# Recognition of a Ras-GEF protein surface by a helical minibinder

An alanine flanked by phenylalanines marks this site, its methyl group offering a low, nonpolar spot on a helix. The target is an N-terminal Ras-GEF domain-containing protein from Panheteroptera.

Target sequence: MLQAVVYREGNLVSGRLEALIQHMVPTNDYYPDRAFLFAFLLTSRLFVKPHDLLGQICNESSAKEKMEGPSQPLIRLIGEWSETFPYDFRDERVMSHVREVAESCVGLEEDTRGEVSLVLQSLLEKLTSLERYEAYIHSVRAHATASLGSLSQVSL

The binder has 64 residues and three helices.

Starting sequence: MSFLSEVKELAIRFAIHELRERYGDDVDEEELIREVIERLERFAEDPPTRLAIRMLRERLRRRR

All structures and outcomes here are computed, and none has been measured. Binder helix 1 crosses that alanine, target Ala39, while helix 2 meets target Leu46 and helix 3 reaches target Leu42 and Phe85. Each round mutates the current lead, the best design so far, and only improvements are carried forward.

## Helix 1 and the nonpolar floor

In round 1, L10P is predicted to weaken binding greatly. Binder Leu10 rests on target Val13, Ala35 and Ala39, whereas the variant cannot be placed reliably. Proline lacks the amide hydrogen that a helix uses for bonding and probably distorts helix 1.

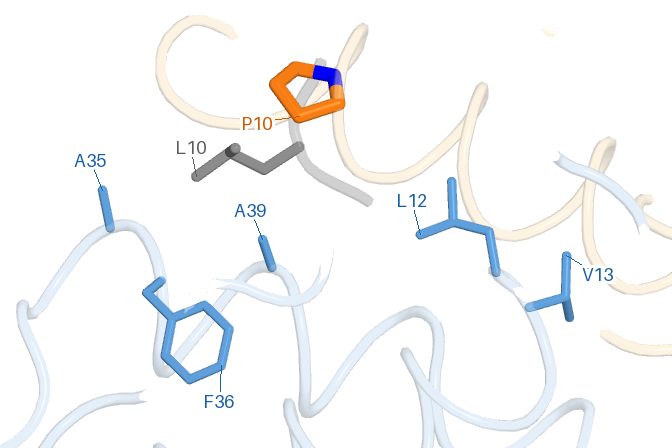
L10P near target Val13, Ala35 and Ala39, with the old side chain gray, the new one orange and target residues blue. The close-ups each come from a single predicted structure, whose polar contacts are dashed; a bond that most other predictions lack is treated as absent in the text.

Round 2 brings A11I+R39L, and predicted affinity is severely compromised. Binder Ala11 sits on target Ala39, and binder Arg39 grazes target Leu46 and Phe47. No dependable complex emerges for the variant. Isoleucine may be too bulky for this close approach, although neither mutation is tested alone.

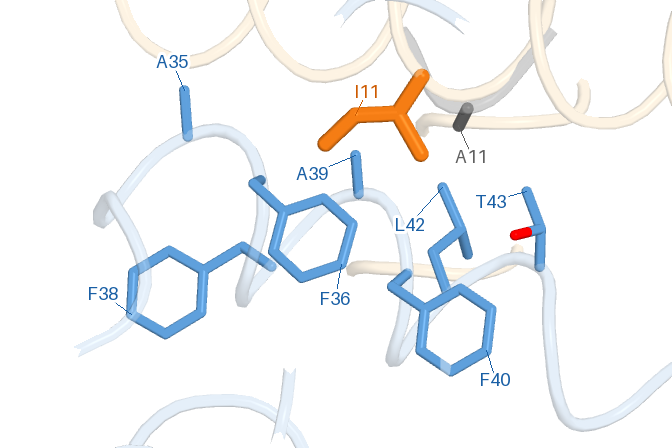
A11I, laid onto the earlier design's pose, near target Phe38, Ala39 and Leu42.

The F3A variant of round 3 is predicted to perform far worse than the current lead. Binder Phe3 covers target Arg34, Ala35 and Phe38, and without its ring the binder's placement becomes uncertain. The ring plausibly anchors this end of helix 1.

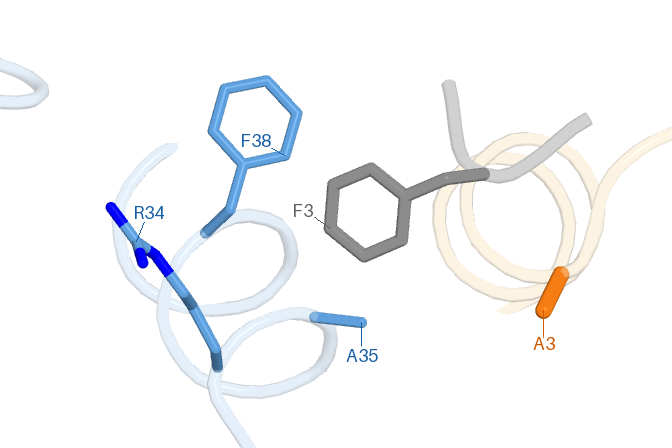
F3A beside target Arg34, Ala35 and Phe38.

In round 4, F14M weakens predicted binding. Binder Phe14 nestles among target Ser14, Leu20, Phe36, Ala39 and Phe40. Methionine keeps most of these, trading Ser14 for target Thr43, while binder Glu18 stops packing against target Leu17. A flexible chain probably fills this aromatic pocket less well than a ring.

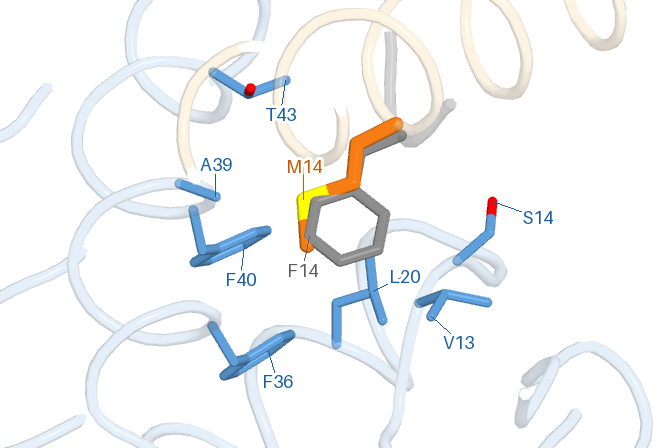
F14M among target Leu20, Phe36, Phe40 and Thr43.

## The ridge from target Leu42 to Phe47

Round 5 introduces F43Y+T49V, and predicted affinity improves. Binder Phe43 has no lasting partner, but Tyr43 lies against target Arg45 and hydrogen-bonds to its backbone. Binder Val49 brushes target Leu42, as threonine does, and also target Phe85. The added hydroxyl is an attractive explanation, though its share is not isolated. Both mutations enter the current lead.

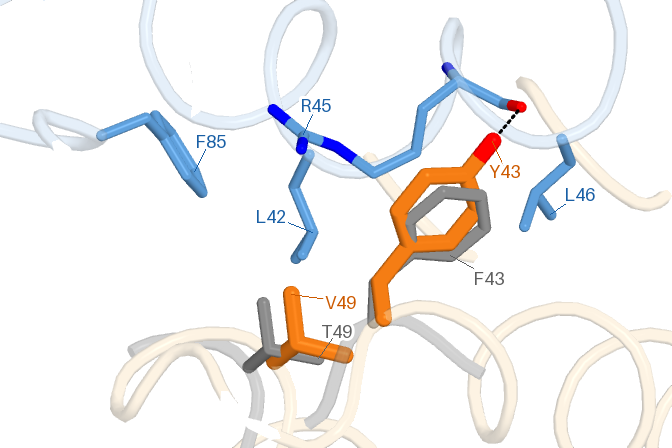
F43Y+T49V with target Leu42, Arg45, Leu46 and Phe85.

In round 6, R22I+R39Y fares far worse than the current lead in the predictions. Binder Arg22 leans on target Phe47, and binder Arg39 contacts target Leu46 and bonds to its backbone. The variant finds no convincing placement, perhaps because the replacements lack arginine's flexible reach.

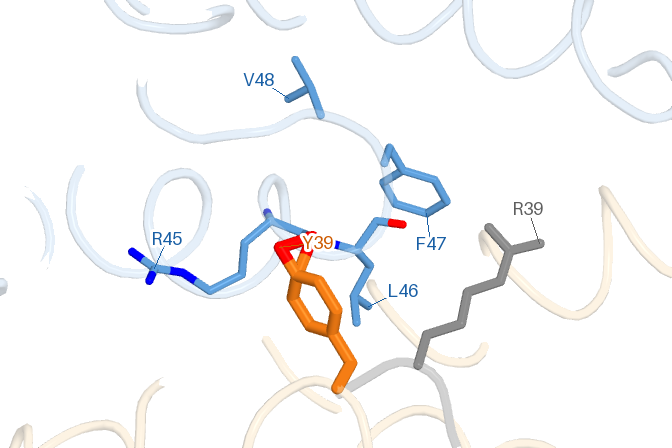
R39Y near target Arg45, Leu46 and Phe47.

E6Y+L40V, in round 7, is expected to weaken binding. Tyrosine keeps binder Glu6's contact with target Ala35 and removes a negative charge near target Asp33. Valine, however, loses binder Leu40's hold on target Leu46, and the hydrogen bonds from binder Arg39 and Tyr43 vanish. Loosening helix 2 may outweigh new helix 1 contacts with target Thr43.

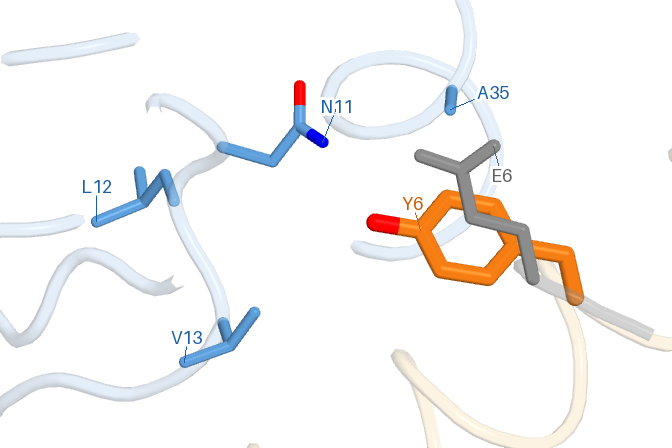
E6Y near target Asn11, Val13 and Ala35.

## Along the face of helix 1

With L10A+I12L in round 8, predicted affinity is essentially unaltered, so the pair is not kept. Binder Ala10 gives up leucine's contacts, and binder Leu12 just reaches target Thr43, where isoleucine has no steady partner. The binder shifts, and new contacts, including binder Lys8 on target Phe38, may compensate.

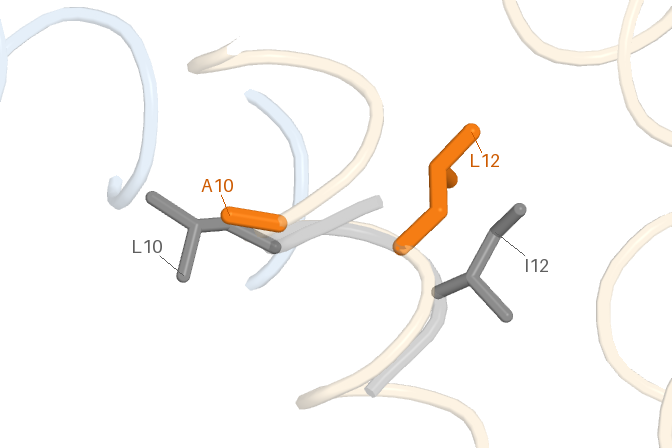
L10A+I12L, with the old binder laid onto the new pose and no target residue close enough to draw.

The V7I+R22H variant of round 9 is modelled as far inferior to the current lead. Binder Ile7 retains valine's partners, target Ala35, Phe38 and Ala39, while binder position 22 leaves target Phe47 to hydrogen-bond with the backbone of target Gly10. The binder moves, and its Phe3, Leu10 and Phe14 lose contacts. Either mutation could be responsible.

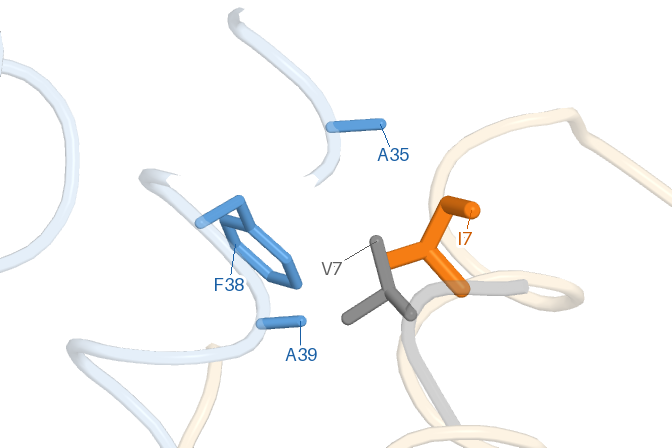
V7I against target Ala35, Phe38 and Ala39.

In round 10, E18L sharply weakens computed binding. Binder Glu18 touches target Leu17 and Phe47 and hydrogen-bonds to the Leu17 backbone. Leucine keeps the packing and adds target Leu20 but cannot form the bond, and binder Arg22 parts from target Phe47. Extra nonpolar contact apparently cannot repay these losses.

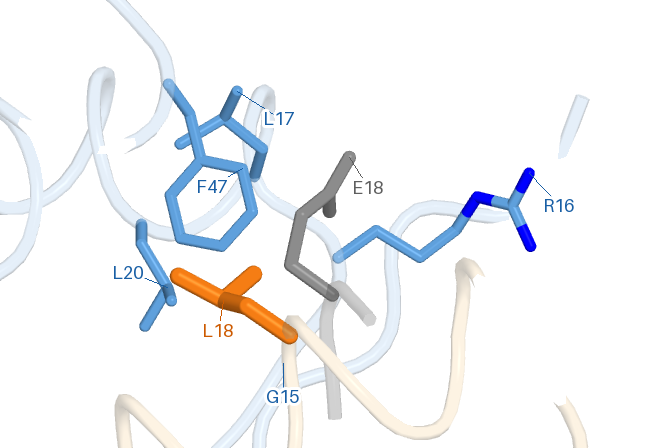
E18L beside target Leu17, Leu20 and Phe47.

## The flank around target Phe38, Phe85 and Tyr87

Round 11 tests E45L, and predicted affinity is compromised. In the binder's loop, Glu45 lies on target Tyr87 and forms a salt bridge with target Arg90. Leucine preserves only the Tyr87 contact, suggesting that the bridge is worth more than any repulsion from nearby target Glu134.

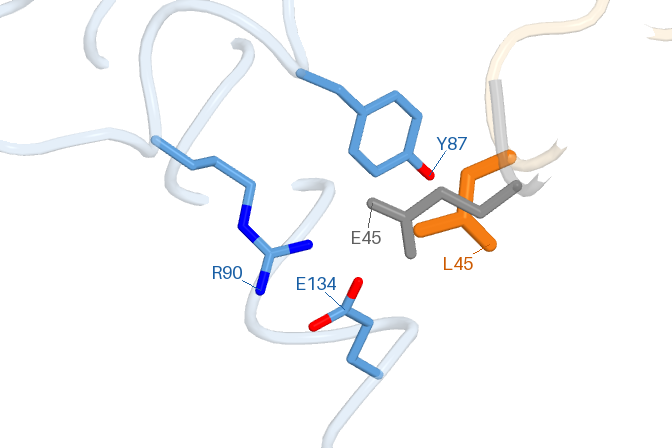
E45L with target Tyr87, Arg90 and Glu134.

In round 12, V49M is predicted to perform far worse than the current lead. Binder Val49 only skims target Leu42 and Phe85, whereas methionine presses against both and target Arg45. Binder Glu45 meanwhile loses target Tyr87 and Arg90, so the longer side chain may push the loop away.

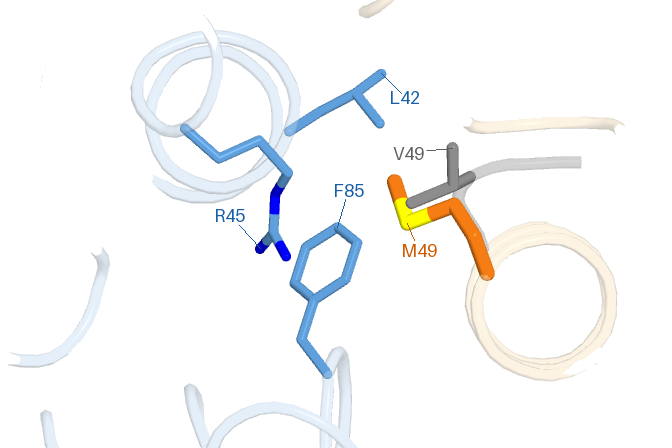
V49M near target Leu42, Arg45 and Phe85, with the old binder laid onto the new pose.

F3Y, in round 13, greatly weakens modelled binding. Binder Phe3 rests on target Arg34 and Ala35 in the current lead, but tyrosine scarcely reaches Ala35, and binder Leu10 and Phe14 shed contacts. Accommodating the hydroxyl may unseat helix 1.

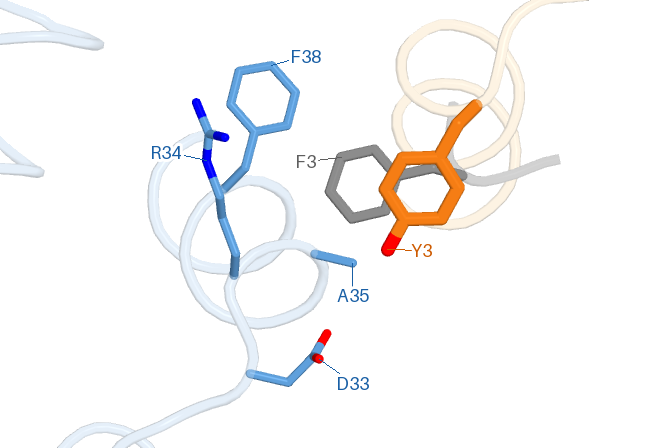
F3Y near target Asp33, Arg34, Ala35 and Phe38.

For P48F in round 14, predicted affinity is improved. Binder Pro48 touches target Phe38 and Phe85, while phenylalanine covers target Thr84 and Phe85. Binder Leu40, Tyr43 and Val49 also settle onto target Arg45, Pro50 and Phe85, respectively. The broad ring seems to seat this flank better, and it joins the current lead.

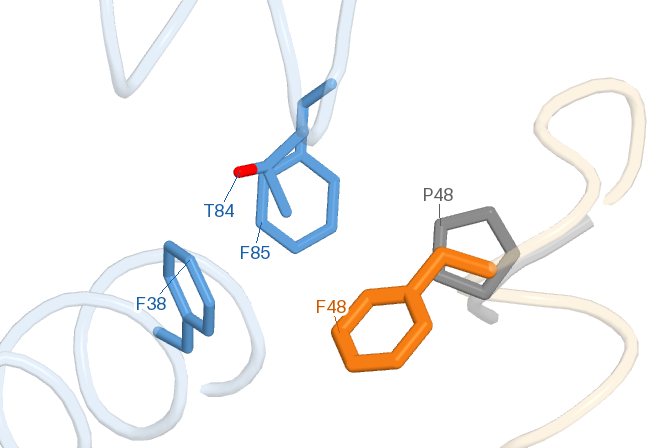
P48F with target Phe38, Thr84 and Phe85.

## The track from target Leu17 to Ala39

In round 15, E18A+R22E is computed to fall far behind the current lead. Binder Ala18 keeps target Phe47 but loses target Leu17, hydrogen bond included, and binder Glu22 hardly reaches the Phe47 ring that arginine covers. The missing bond echoes round 10, though the charge reversal may contribute.

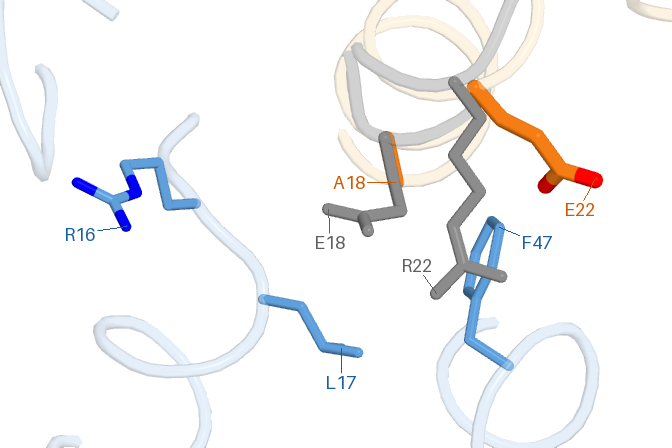
E18A+R22E near target Arg16, Leu17 and Phe47.

F14L+H17G, in round 16, is predicted to weaken binding. Binder Leu14 retains phenylalanine's partners except target Val13, while glycine forfeits binder His17's contacts with target Gly15 and Arg16. A less filled pocket, the missing histidine and glycine's poor helix propensity are all plausible causes.

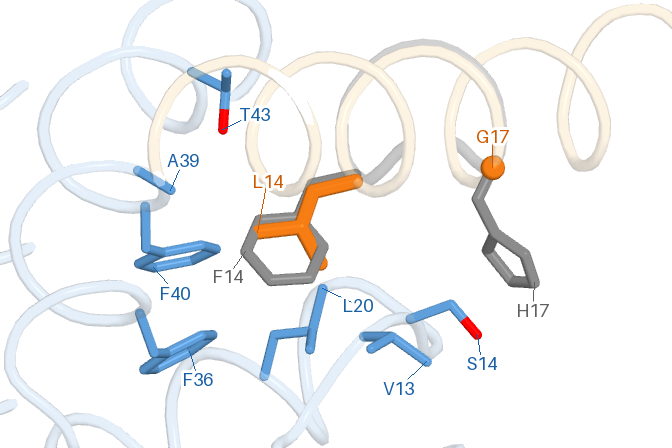
F14L+H17G with target Val13, Leu20, Phe36 and Phe40.

Round 17 applies A11P+P47F, and expected affinity is badly compromised. Binder Pro11 adds target Leu42 to alanine's contact with target Ala39, but binder Val7 and Leu10 lose packing, consistent with a distorted helix. Binder Phe47 also fails to keep proline's contact with target Tyr87, so the cause may be shared.

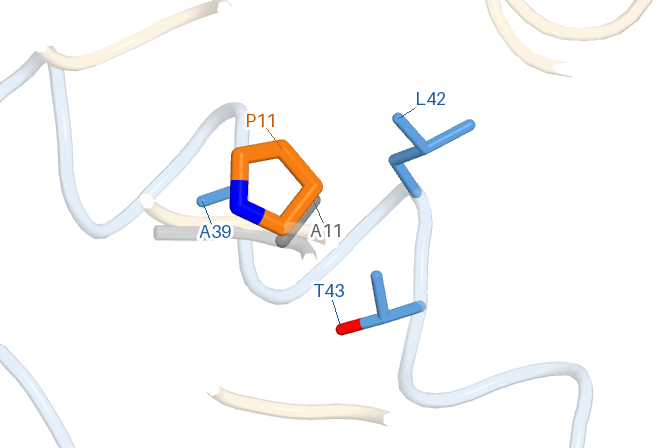
A11P beside target Ala39, Leu42 and Thr43.

Round 18 repeats E18L, now with binder Phe48 present, and the variant is predicted to do far worse than the current lead. Leucine again gains target Leu20 while losing the bond to target Leu17, and binder Arg22 again leaves target Phe47. The recurrence supports a specific polar role for glutamate.

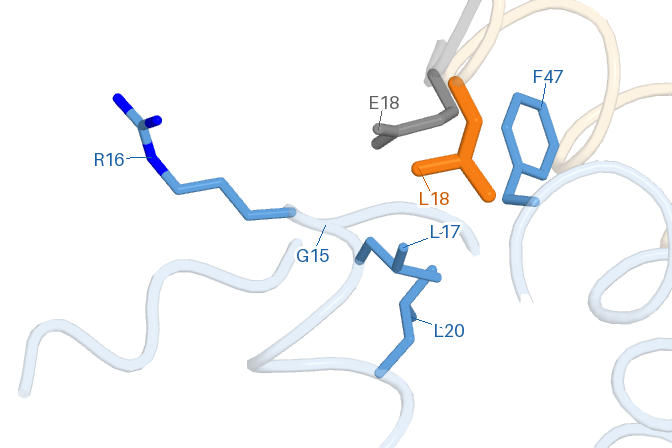
E18L among target Arg16, Leu17, Leu20 and Phe47.

In round 19, L10E greatly weakens predicted binding. Glutamate holds none of binder Leu10's contacts with target Val13, Ala35 and Ala39. Alanine loses them too in round 8, alongside I12L, without a net penalty. The likelier problem is therefore a charge facing a nonpolar patch.

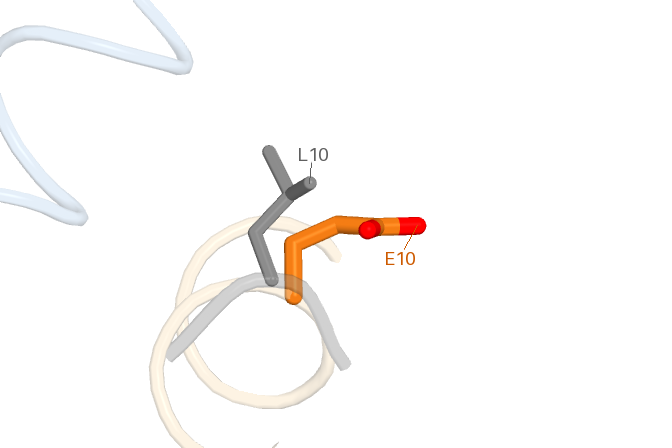
L10E, with the old binder laid onto the new pose and no target residue near enough to show.

## The interface as a whole

The best design is F43Y+T49V+P48F, from round 14. It is predicted to bind better than the starting design, with moderate confidence in the modelled interface.

Final sequence: MSFLSEVKELAIRFAIHELRERYGDDVDEEELIREVIERLERYAEDPFVRLAIRMLRERLRRRR

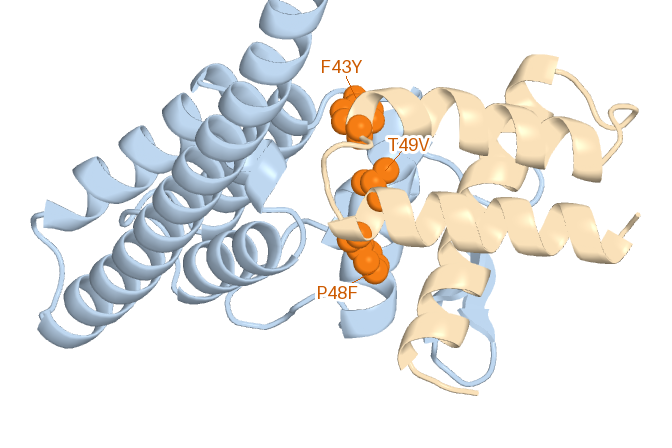
The final complex, with the target pale blue, the binder pale orange and the F43Y+T49V+P48F side chains as orange spheres.

The predictions favor a helix with a closely fitted nonpolar face over target Ala35 and Ala39. On the binder, that means phenylalanine at 3 and 14, an uncharged, helix-compatible residue at 10 and, judging only from paired mutations, compact residues at 7 and 11. They also favor binder Glu18 for the backbone of target Leu17, and binder Glu45 for target Arg90.

On the flank, the preferred binder has Phe48 against target Thr84 and Phe85, with Tyr43 and Val49 supported as a pair. Binder Arg22, Arg39 and Leu40 appear worth retaining, though none is tested alone. The predictions discourage proline within helix 1, glutamate at 10, alanine or tyrosine at 3, methionine at 49, and trading a well-placed polar bond for more nonpolar contact.